# A helical minibinder on the strands of a YadA-like protein

The starting design is a 65-residue minibinder that lays two helices across the β-strands of a YadA-like family protein from Fusobacterium gastrosuis.

Target sequence: PEGVDSEKNPEKVVSITNKGVSAGGNKITNVAPGTEPNDAVNVSQLKGVEQNINNRMGDLDSKVNRGLAGAAALSGIEFMDIGINQATIAAAVGGYKGTHAVAVGMQAAPTENTRVNAKISLTPGARTESLYSVGAAYRFNWK

Starting binder: SELEEAAKELTQIAYDMFKSMLEANGYSLSEEDKKDFLEPLIKAIKDAMKENGEEFDGDPDDYLN

Computed backbone of the complex, before any changes:
């Protein structure tokens, strides 16, 4: 390691010894892409991994946005009052971060004091996401 | 729009579920029964999308074939 005083700046010494390899703070260039478990990797391999991870994170973010928009649409459904032998249909649109979903639902009244419903939403995108719910409500007198 | 296409798909899914449930319980659906389900469904979707500034050109006849 020419031009470096090893006693004053040991971390700047370039060396290959039985204790390992030091680049002395310099770049290691002309590194072929590693292929075996104990090979070194180069920057182009790391950037490839980074790009793959960033793409996958973007895909996940889009899926979450579509799911949350669908949930917003489901929660926007409100049903009209109905009696026995009646059913009602409702729809809503929901949104999250610029993603929008549409939902529909139906409710029926099996008895005067019960309601049952089912809902489904669709959120468009690279993959259309669907959500569903079913529910029941019971009315009782407090006394 | 993407939302309109989703609304068309949702209409188809809801209609298919309606048909399947009634036919599984022994009901035979007339064309009038099918329209009586589709018209309020499509109107509800149109109204909800219009409040969001979107148009939906759903037509019961698109689902009756």
């Amino acid at each position: 390691p020419e031009g470096v005083d090893s006693e004053k700046n040991p971390e700047k010494v370039v060396s290959i010894t039985n204790k390992g390899v030091s680049a002395g703070g310099n770049k290691i260039t002309n590194v072929a892409p590693g292929t075996e478990p104990n090979d070194a990797v180069n920057v182009s391999q790391l950037k490839g991994v980074e790009q793959n991870i960033n793409n996958r994170m973007g895909d996940l973010d889009s899926k979450v946005n579509r799911g949350l928009a669908g949930a917003a649409a489901l929660s926007g459904i409100e049903f009209m009052d109905i009696g026995i032998n009646q059913a009602t249909i409702a729809a809503a649109v929901g949104g999250y971060k610029g993603t929008h979903a549409v939902a529909v639902g139906m409710q029926a009244a099996p008895t005067e004091n019960t309601r049952v419903n089912a809902k489904i939403s669709l959120t468009p995108g690279a993959r259309t996401e669907s959500l569903y719910s079913v529910g029941a409500a019971y009315r009782f007198n407090w006394k | 729009s993407e939302l309109e296409e989703a609304a068309k798909e949702l209409t188809q899914i809801a209609y298919d579920m309606f048909k399947s449930m009634l036919e599984a319980n022994g009901y035979s659906l007339s064309e009038e029964d099918k329209k009586d389900f589709l018209e309020p469904l499509i109107k509800a979707i149109k109204d909800a999308m219009k409040e969001n500034g979107e148009e939906f050109d759903g037509d019961p006849d698109d689902y009756l074939n």

On the binder's first helix, L3 rests on target residues H100, A101 and V102, while L10 reaches V102, A103, V104, I120 and L122. On the second helix, F37, L41, I45, A48 and N52 cover a hydrophobic stretch that includes the target's I89, A91, V93, V104 and M106.

All structures and binding outcomes here are computer predictions, with nothing measured. Each round makes substitutions in the incumbent, the best design so far.

## The two helical faces

Problem 1: What does I45Y do in the binder's second helix?

Solution: It ranks far worse than the starting design. Isoleucine sits against target V104, whereas the tyrosine variant has no reliable placement. A large ring with a polar tip may fit this nonpolar spot poorly.

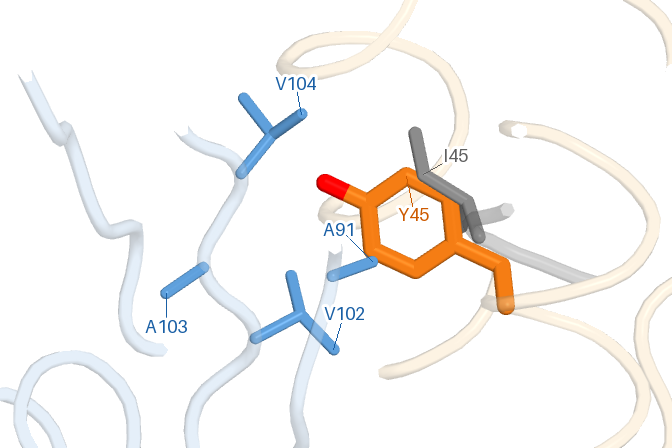
I45Y, with the old side chain in gray, the new one in orange and target A91, V102, A103 and V104 in blue. These views use one predicted model apiece and draw its polar contacts as dashes; the description keeps to bonds found in a majority of the models.

Problem 2: How does I13T/A48M/N52L fare, spanning both helices?

Solution: A much weaker binder is expected. Originally I13 meets target L122, A48 meets A91 and A92, and N52 meets V93. The new pose is uncertain, and no single substitution can be blamed.

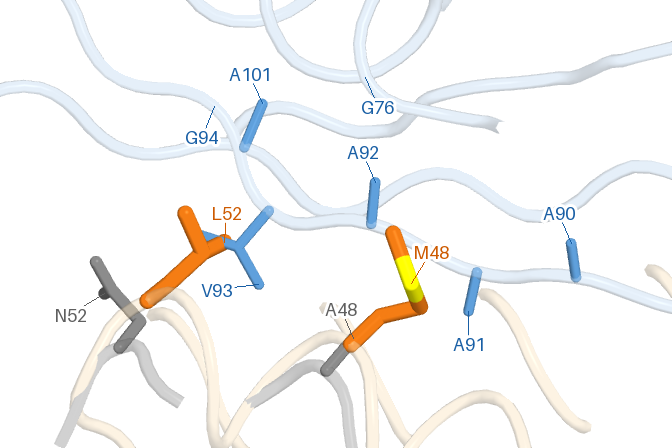
A48M and N52L, overlaid on the incumbent's pose near target A91, A92 and V93.

Problem 3: What about A6M/E9M/L10I, all in the first helix?

Solution: The trio ranks worse. It alters the binder's contacts with target P124, L122 and the patch around V102 and I120. All three new side chains are hydrophobic, yet no dependable pose emerges.

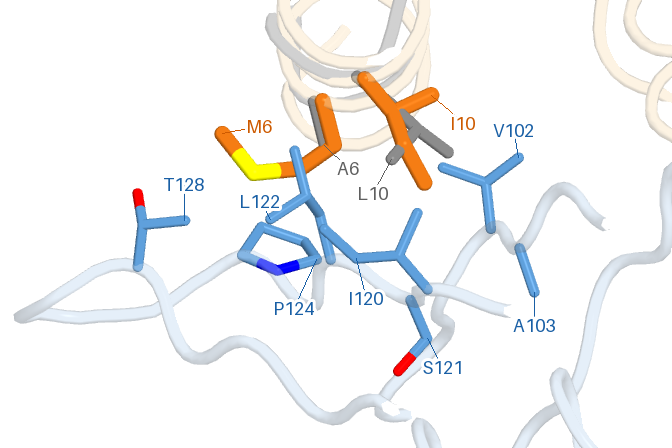
L10I and A6M among target residues including V102, I120, L122 and P124.

Problem 4: Where does M49W rank?

Solution: Far worse than the incumbent. Methionine only grazes target V93, and the tryptophan variant cannot be placed with confidence. A rigid double ring may need room that a flexible chain does not.

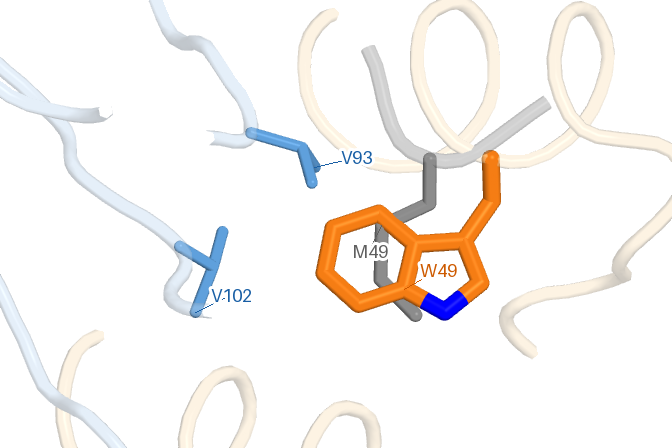
M49W, superimposed on the incumbent's pose beside target V93 and V102.

Problem 5: What follows from L3F, near the binder's N-terminus?

Solution: Predicted binding is much weaker. Leucine lies along target H100, A101 and V102; with phenylalanine the pose is unresolved. Both are hydrophobic, so size or shape probably matters here.

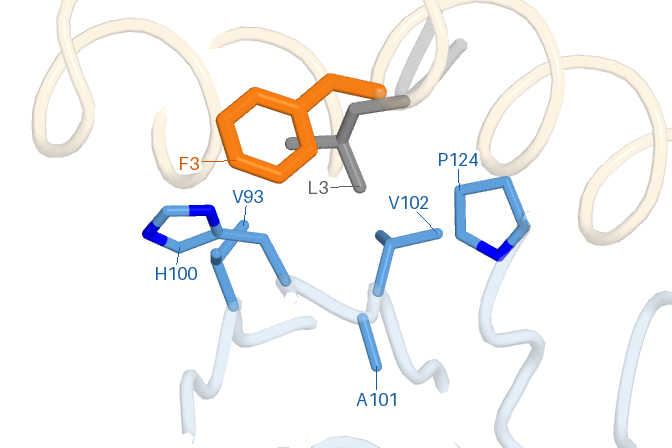
L3F, laid onto the incumbent's pose by target H100, A101 and V102.

Problem 6: How does the design respond to E2R/I13M/N52R?

Solution: It ranks worse. The original residues touch target P124, L122 and V93, respectively, and the variant lacks a trustworthy pose. Those partners offer arginine no complementary charge, though this round cannot separate the three effects.

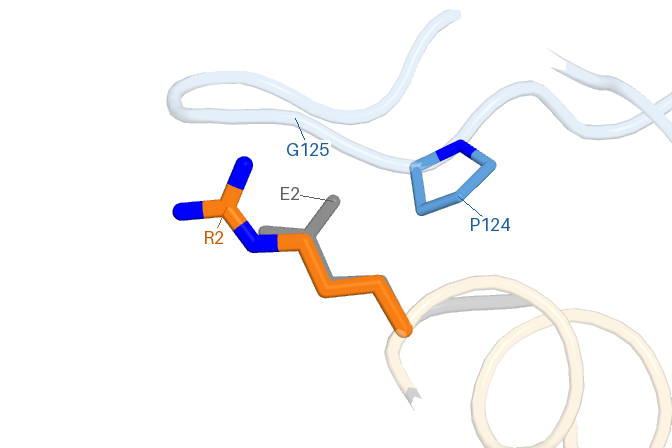
E2R beside target P124 and G125.

Problem 7: What happens with I45F?

Solution: This is expected to be a far weaker binder, and no clear arrangement replaces isoleucine's contact with target V104. Phenylalanine lacks tyrosine's hydroxyl, which suggests that the ring alone is enough to disturb the fit.

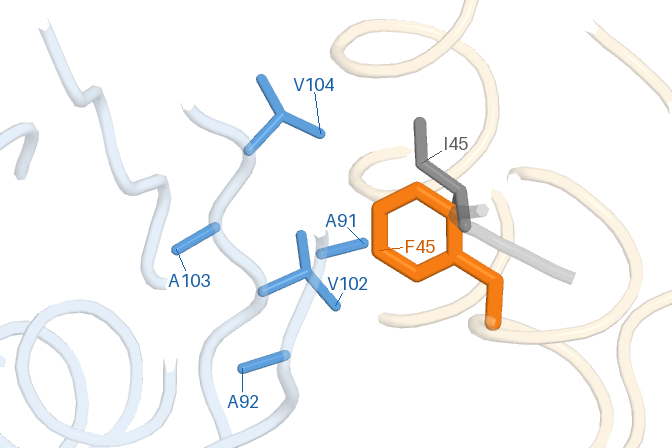
I45F facing target A91, A92, V102, A103 and V104.

Problem 8: What does L10I do alone?

Solution: It ranks worse. Leucine bridges the target strands carrying V102 and I120, while the isoleucine variant's position is uncertain. The two are isomers, so branching closer to the backbone may spoil either the packing or the helix.

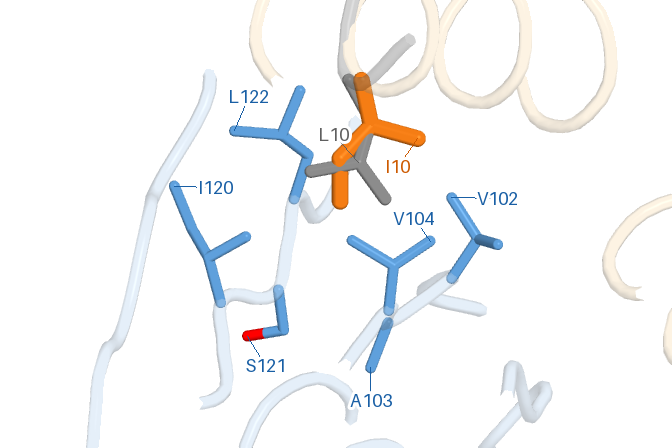
L10I with target V102 to V104 and I120 to L122.

Problem 9: How does L3M/F37Y/A48L compare?

Solution: It ranks far worse. L3 normally lies by target V102, F37 on I89 and M106, and A48 on A91 and A92. With three patches altered and no credible new pose, the cause stays open.

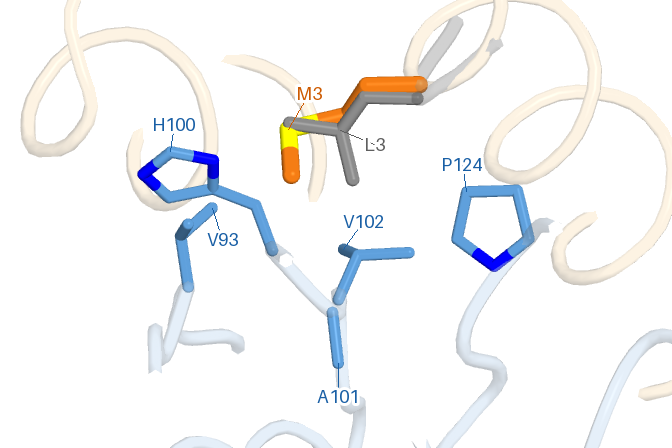
L3M, overlaid on the incumbent's pose near target H100, A101 and V102.

Problem 10: What is the effect of I45Q?

Solution: Much weaker binding is predicted. A polar amide replaces the hydrocarbon against target V104, and the binder finds no convincing placement. Together with the aromatic variants, this suggests a need for a compact, nonpolar side chain.

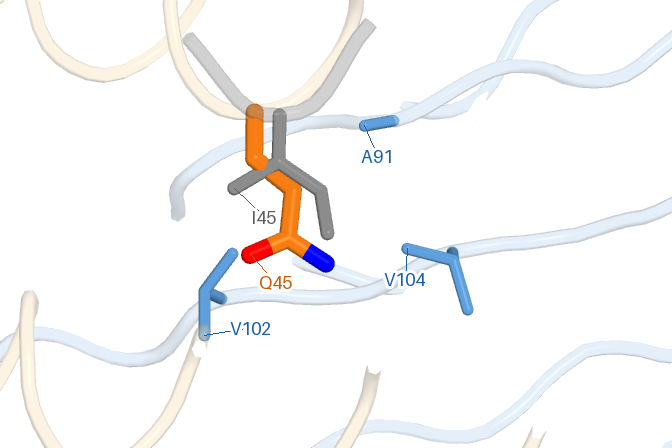
I45Q, superimposed on the incumbent's pose with target A91, V102 and V104.

## The edges of the interface

Problem 11: How does N52Q fare, late in the second helix?

Solution: The variant ranks worse. Asparagine leans on target V93, and although glutamine is just one methylene longer, its pose is unreliable. Extra length may be unwelcome here.

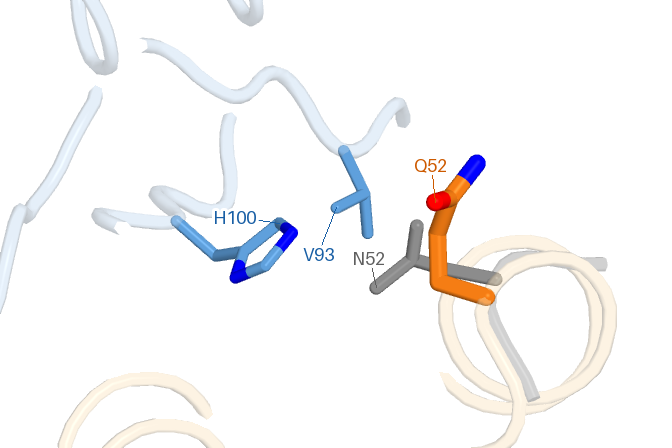
N52Q next to target V93 and H100.

Problem 12: And E2I, at the start of the first helix?

Solution: A weaker binder is expected. Glutamate rests on target P124, and the isoleucine variant cannot be positioned reliably. The contacts offer no explanation.

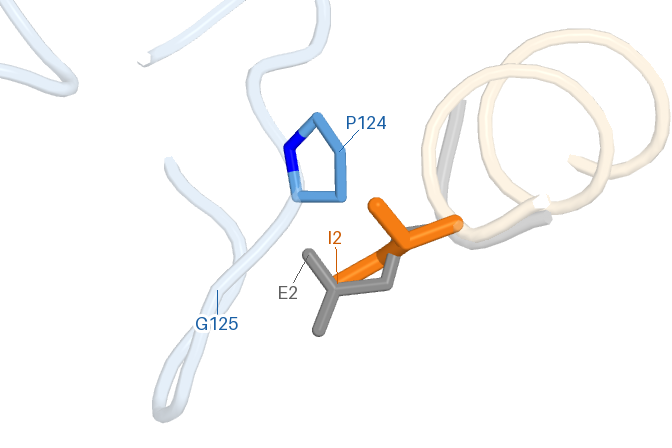
E2I alongside target P124 and G125.

Problem 13: What does P40Q do within the second helix?

Solution: It ranks far better and becomes the incumbent. Proline has no consistent target contact, and glutamine only brushes target I89. Elsewhere, binder L3 gains target P124, L10 gains S121, and I13 shifts from L122 to I120. Proline cannot donate the backbone hydrogen bond that a helix normally uses, so replacing it plausibly steadies the second helix and changes how the whole binder sits.

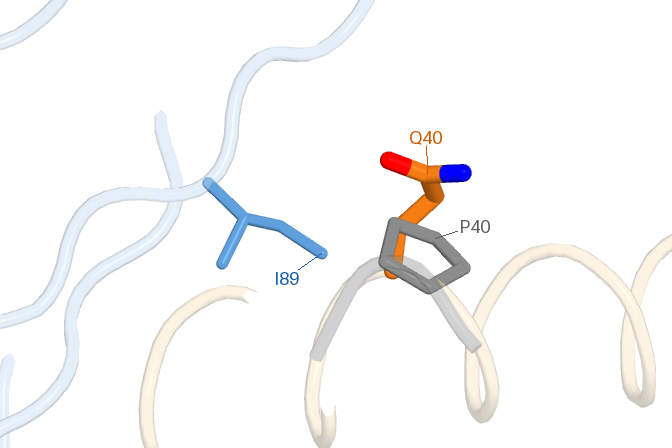
P40Q near target I89.

## Across the target's sheet

Problem 14: With P40Q in place, what comes of L3Q/F18W/F37L?

Solution: The combination ranks far worse. Binder Q3 gives up target H100, A101 and V102 and merely skims P124, while L37 keeps M106 but loses I89. Binder W18 retains target V104, G105 and M106, adds I89, and trades packing on A118 for a hydrogen bond to its backbone. Other contacts come and go, and the gains apparently cannot offset the lost packing.

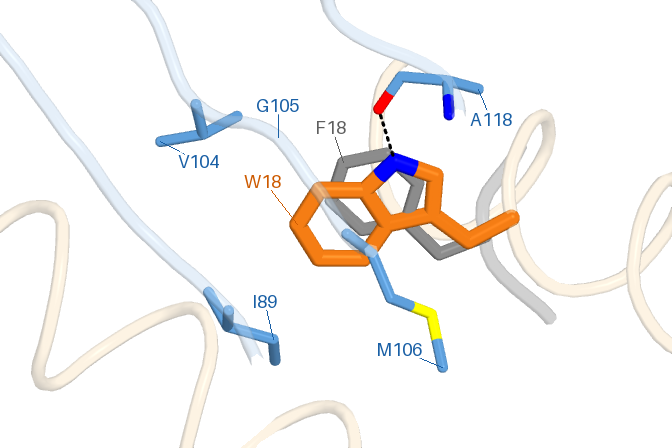
F18W among target I89, V104, G105, M106 and A118.

Problem 15: Where does L3I/I45V/N52F land?

Solution: It is expected to bind much more weakly. Binder I3 loses the target's H100 to V102 stretch and hardly reaches P124, and V45 only grazes A91 and V104. Binder F52 keeps target V93 and adds H100. The looser aliphatic packing may outweigh that addition.

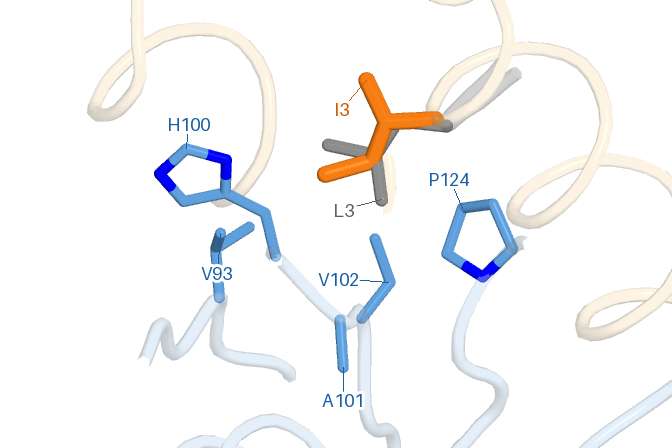
L3I with target V93, H100, A101, V102 and P124.

Problem 16: What happens with I13R in the first helix?

Solution: It ranks better and is carried forward. Arginine preserves isoleucine's packing against target I120 and adds a hydrogen bond to target S130. Its hydrocarbon stem and polar tip seem suited to a place where nonpolar and polar surface meet. Meanwhile, binder M17 gains target K119, and binder Y27 loses N85.

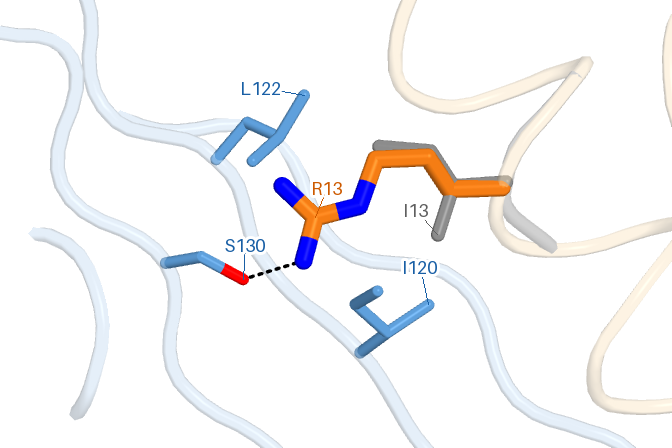
I13R beside target I120, L122 and S130.

Problem 17: How does the neighboring substitution A14G fare?

Solution: It ranks about the same, so the incumbent keeps alanine. Either residue makes only glancing contact with target V104 and I120, suggesting that the methyl group contributes little.

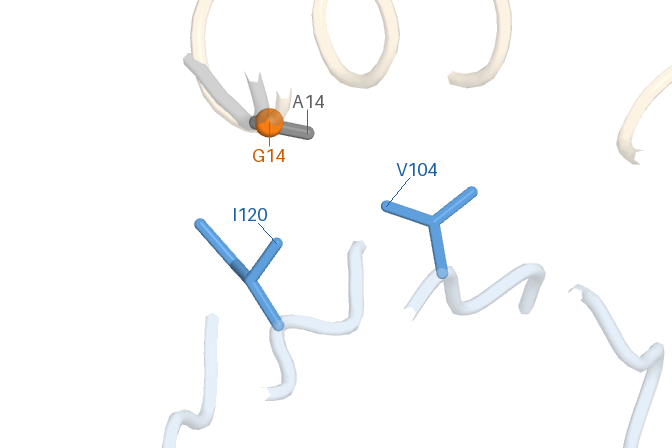
A14G near target V104 and I120.

Problem 18: What is the result of E23K/I45V/N52A?

Solution: Predicted binding is weaker. Binder position 23 still has no regular partner, V45 still meets target V104, and A52 still meets V93. These unchanged contacts do not explain the drop.

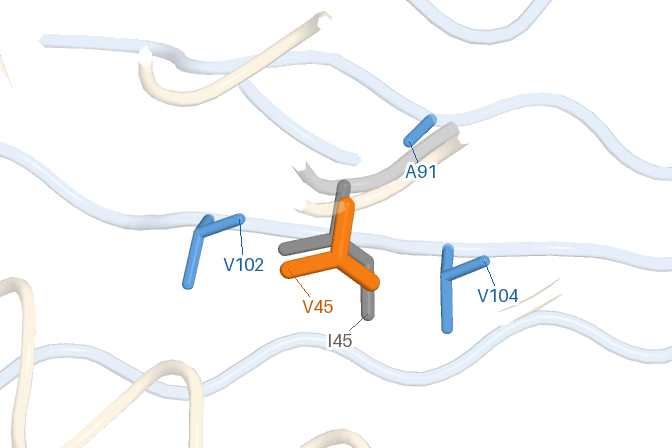
I45V facing target A91, V102 and V104.

Problem 19: What is the result of L41V/N52A/E55S?

Solution: This set ranks better and becomes the incumbent. Binder V41 touches target I89 and V104 more lightly than leucine does, A52 stays on V93, and loop position 55 has no lasting contact before or after. Binder Y27 also loses target A108. Nothing here accounts for the gain, and the credit belongs to the set, especially as N52A also appears in the previous round.

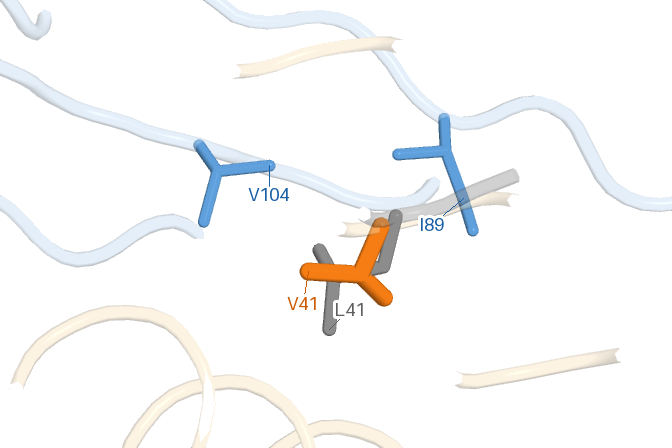
L41V beside target I89 and V104.

## The whole interface

The best design carries I13R/P40Q/L41V/N52A/E55S. It ranks far better than the start, and its interface is predicted with confidence.

Final binder: SELEEAAKELTQRAYDMFKSMLEANGYSLSEEDKKDFLEQVIKAIKDAMKEAGESFDGDPDDYLN

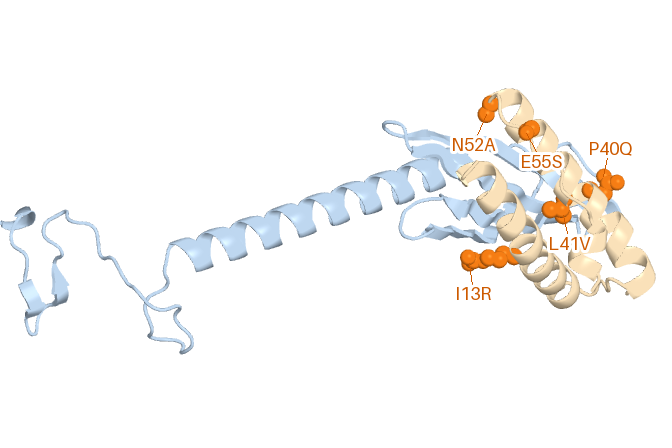
The final complex, with the target in pale blue, the binder in pale orange and side chains that differ from the start as orange spheres.

The predictions favor a closely fitted hydrophobic face against this target's strands. On the first helix, that means leucine at binder positions 3 and 10, both touching target V102. Binder M17, F18, M21 and L22 extend the face over the region of target M106 and A118, though none is tested alone. On the second helix, F37 covers target I89 and M106, I45 meets V104, the small A48 lies on A91 and A92, and the flexible M49 reaches V102.

Polar groups appear to fit where they find a partner: binder R13 hydrogen bonds to target S130 while lying against I120, and binder Y27 bonds to the backbone of target A109. The predictions also strongly favor glutamine over proline at binder position 40, which hardly contacts the target, so a regular helix may matter as much as the side chains it presents.

They disfavor aromatic rings at binder positions 3, 45 and 49, glutamine at 45 or 52, and isoleucine at 2 or 10. On this largely nonpolar surface, the modelled preference is for side chains of matching size and shape over added hydrophobic bulk.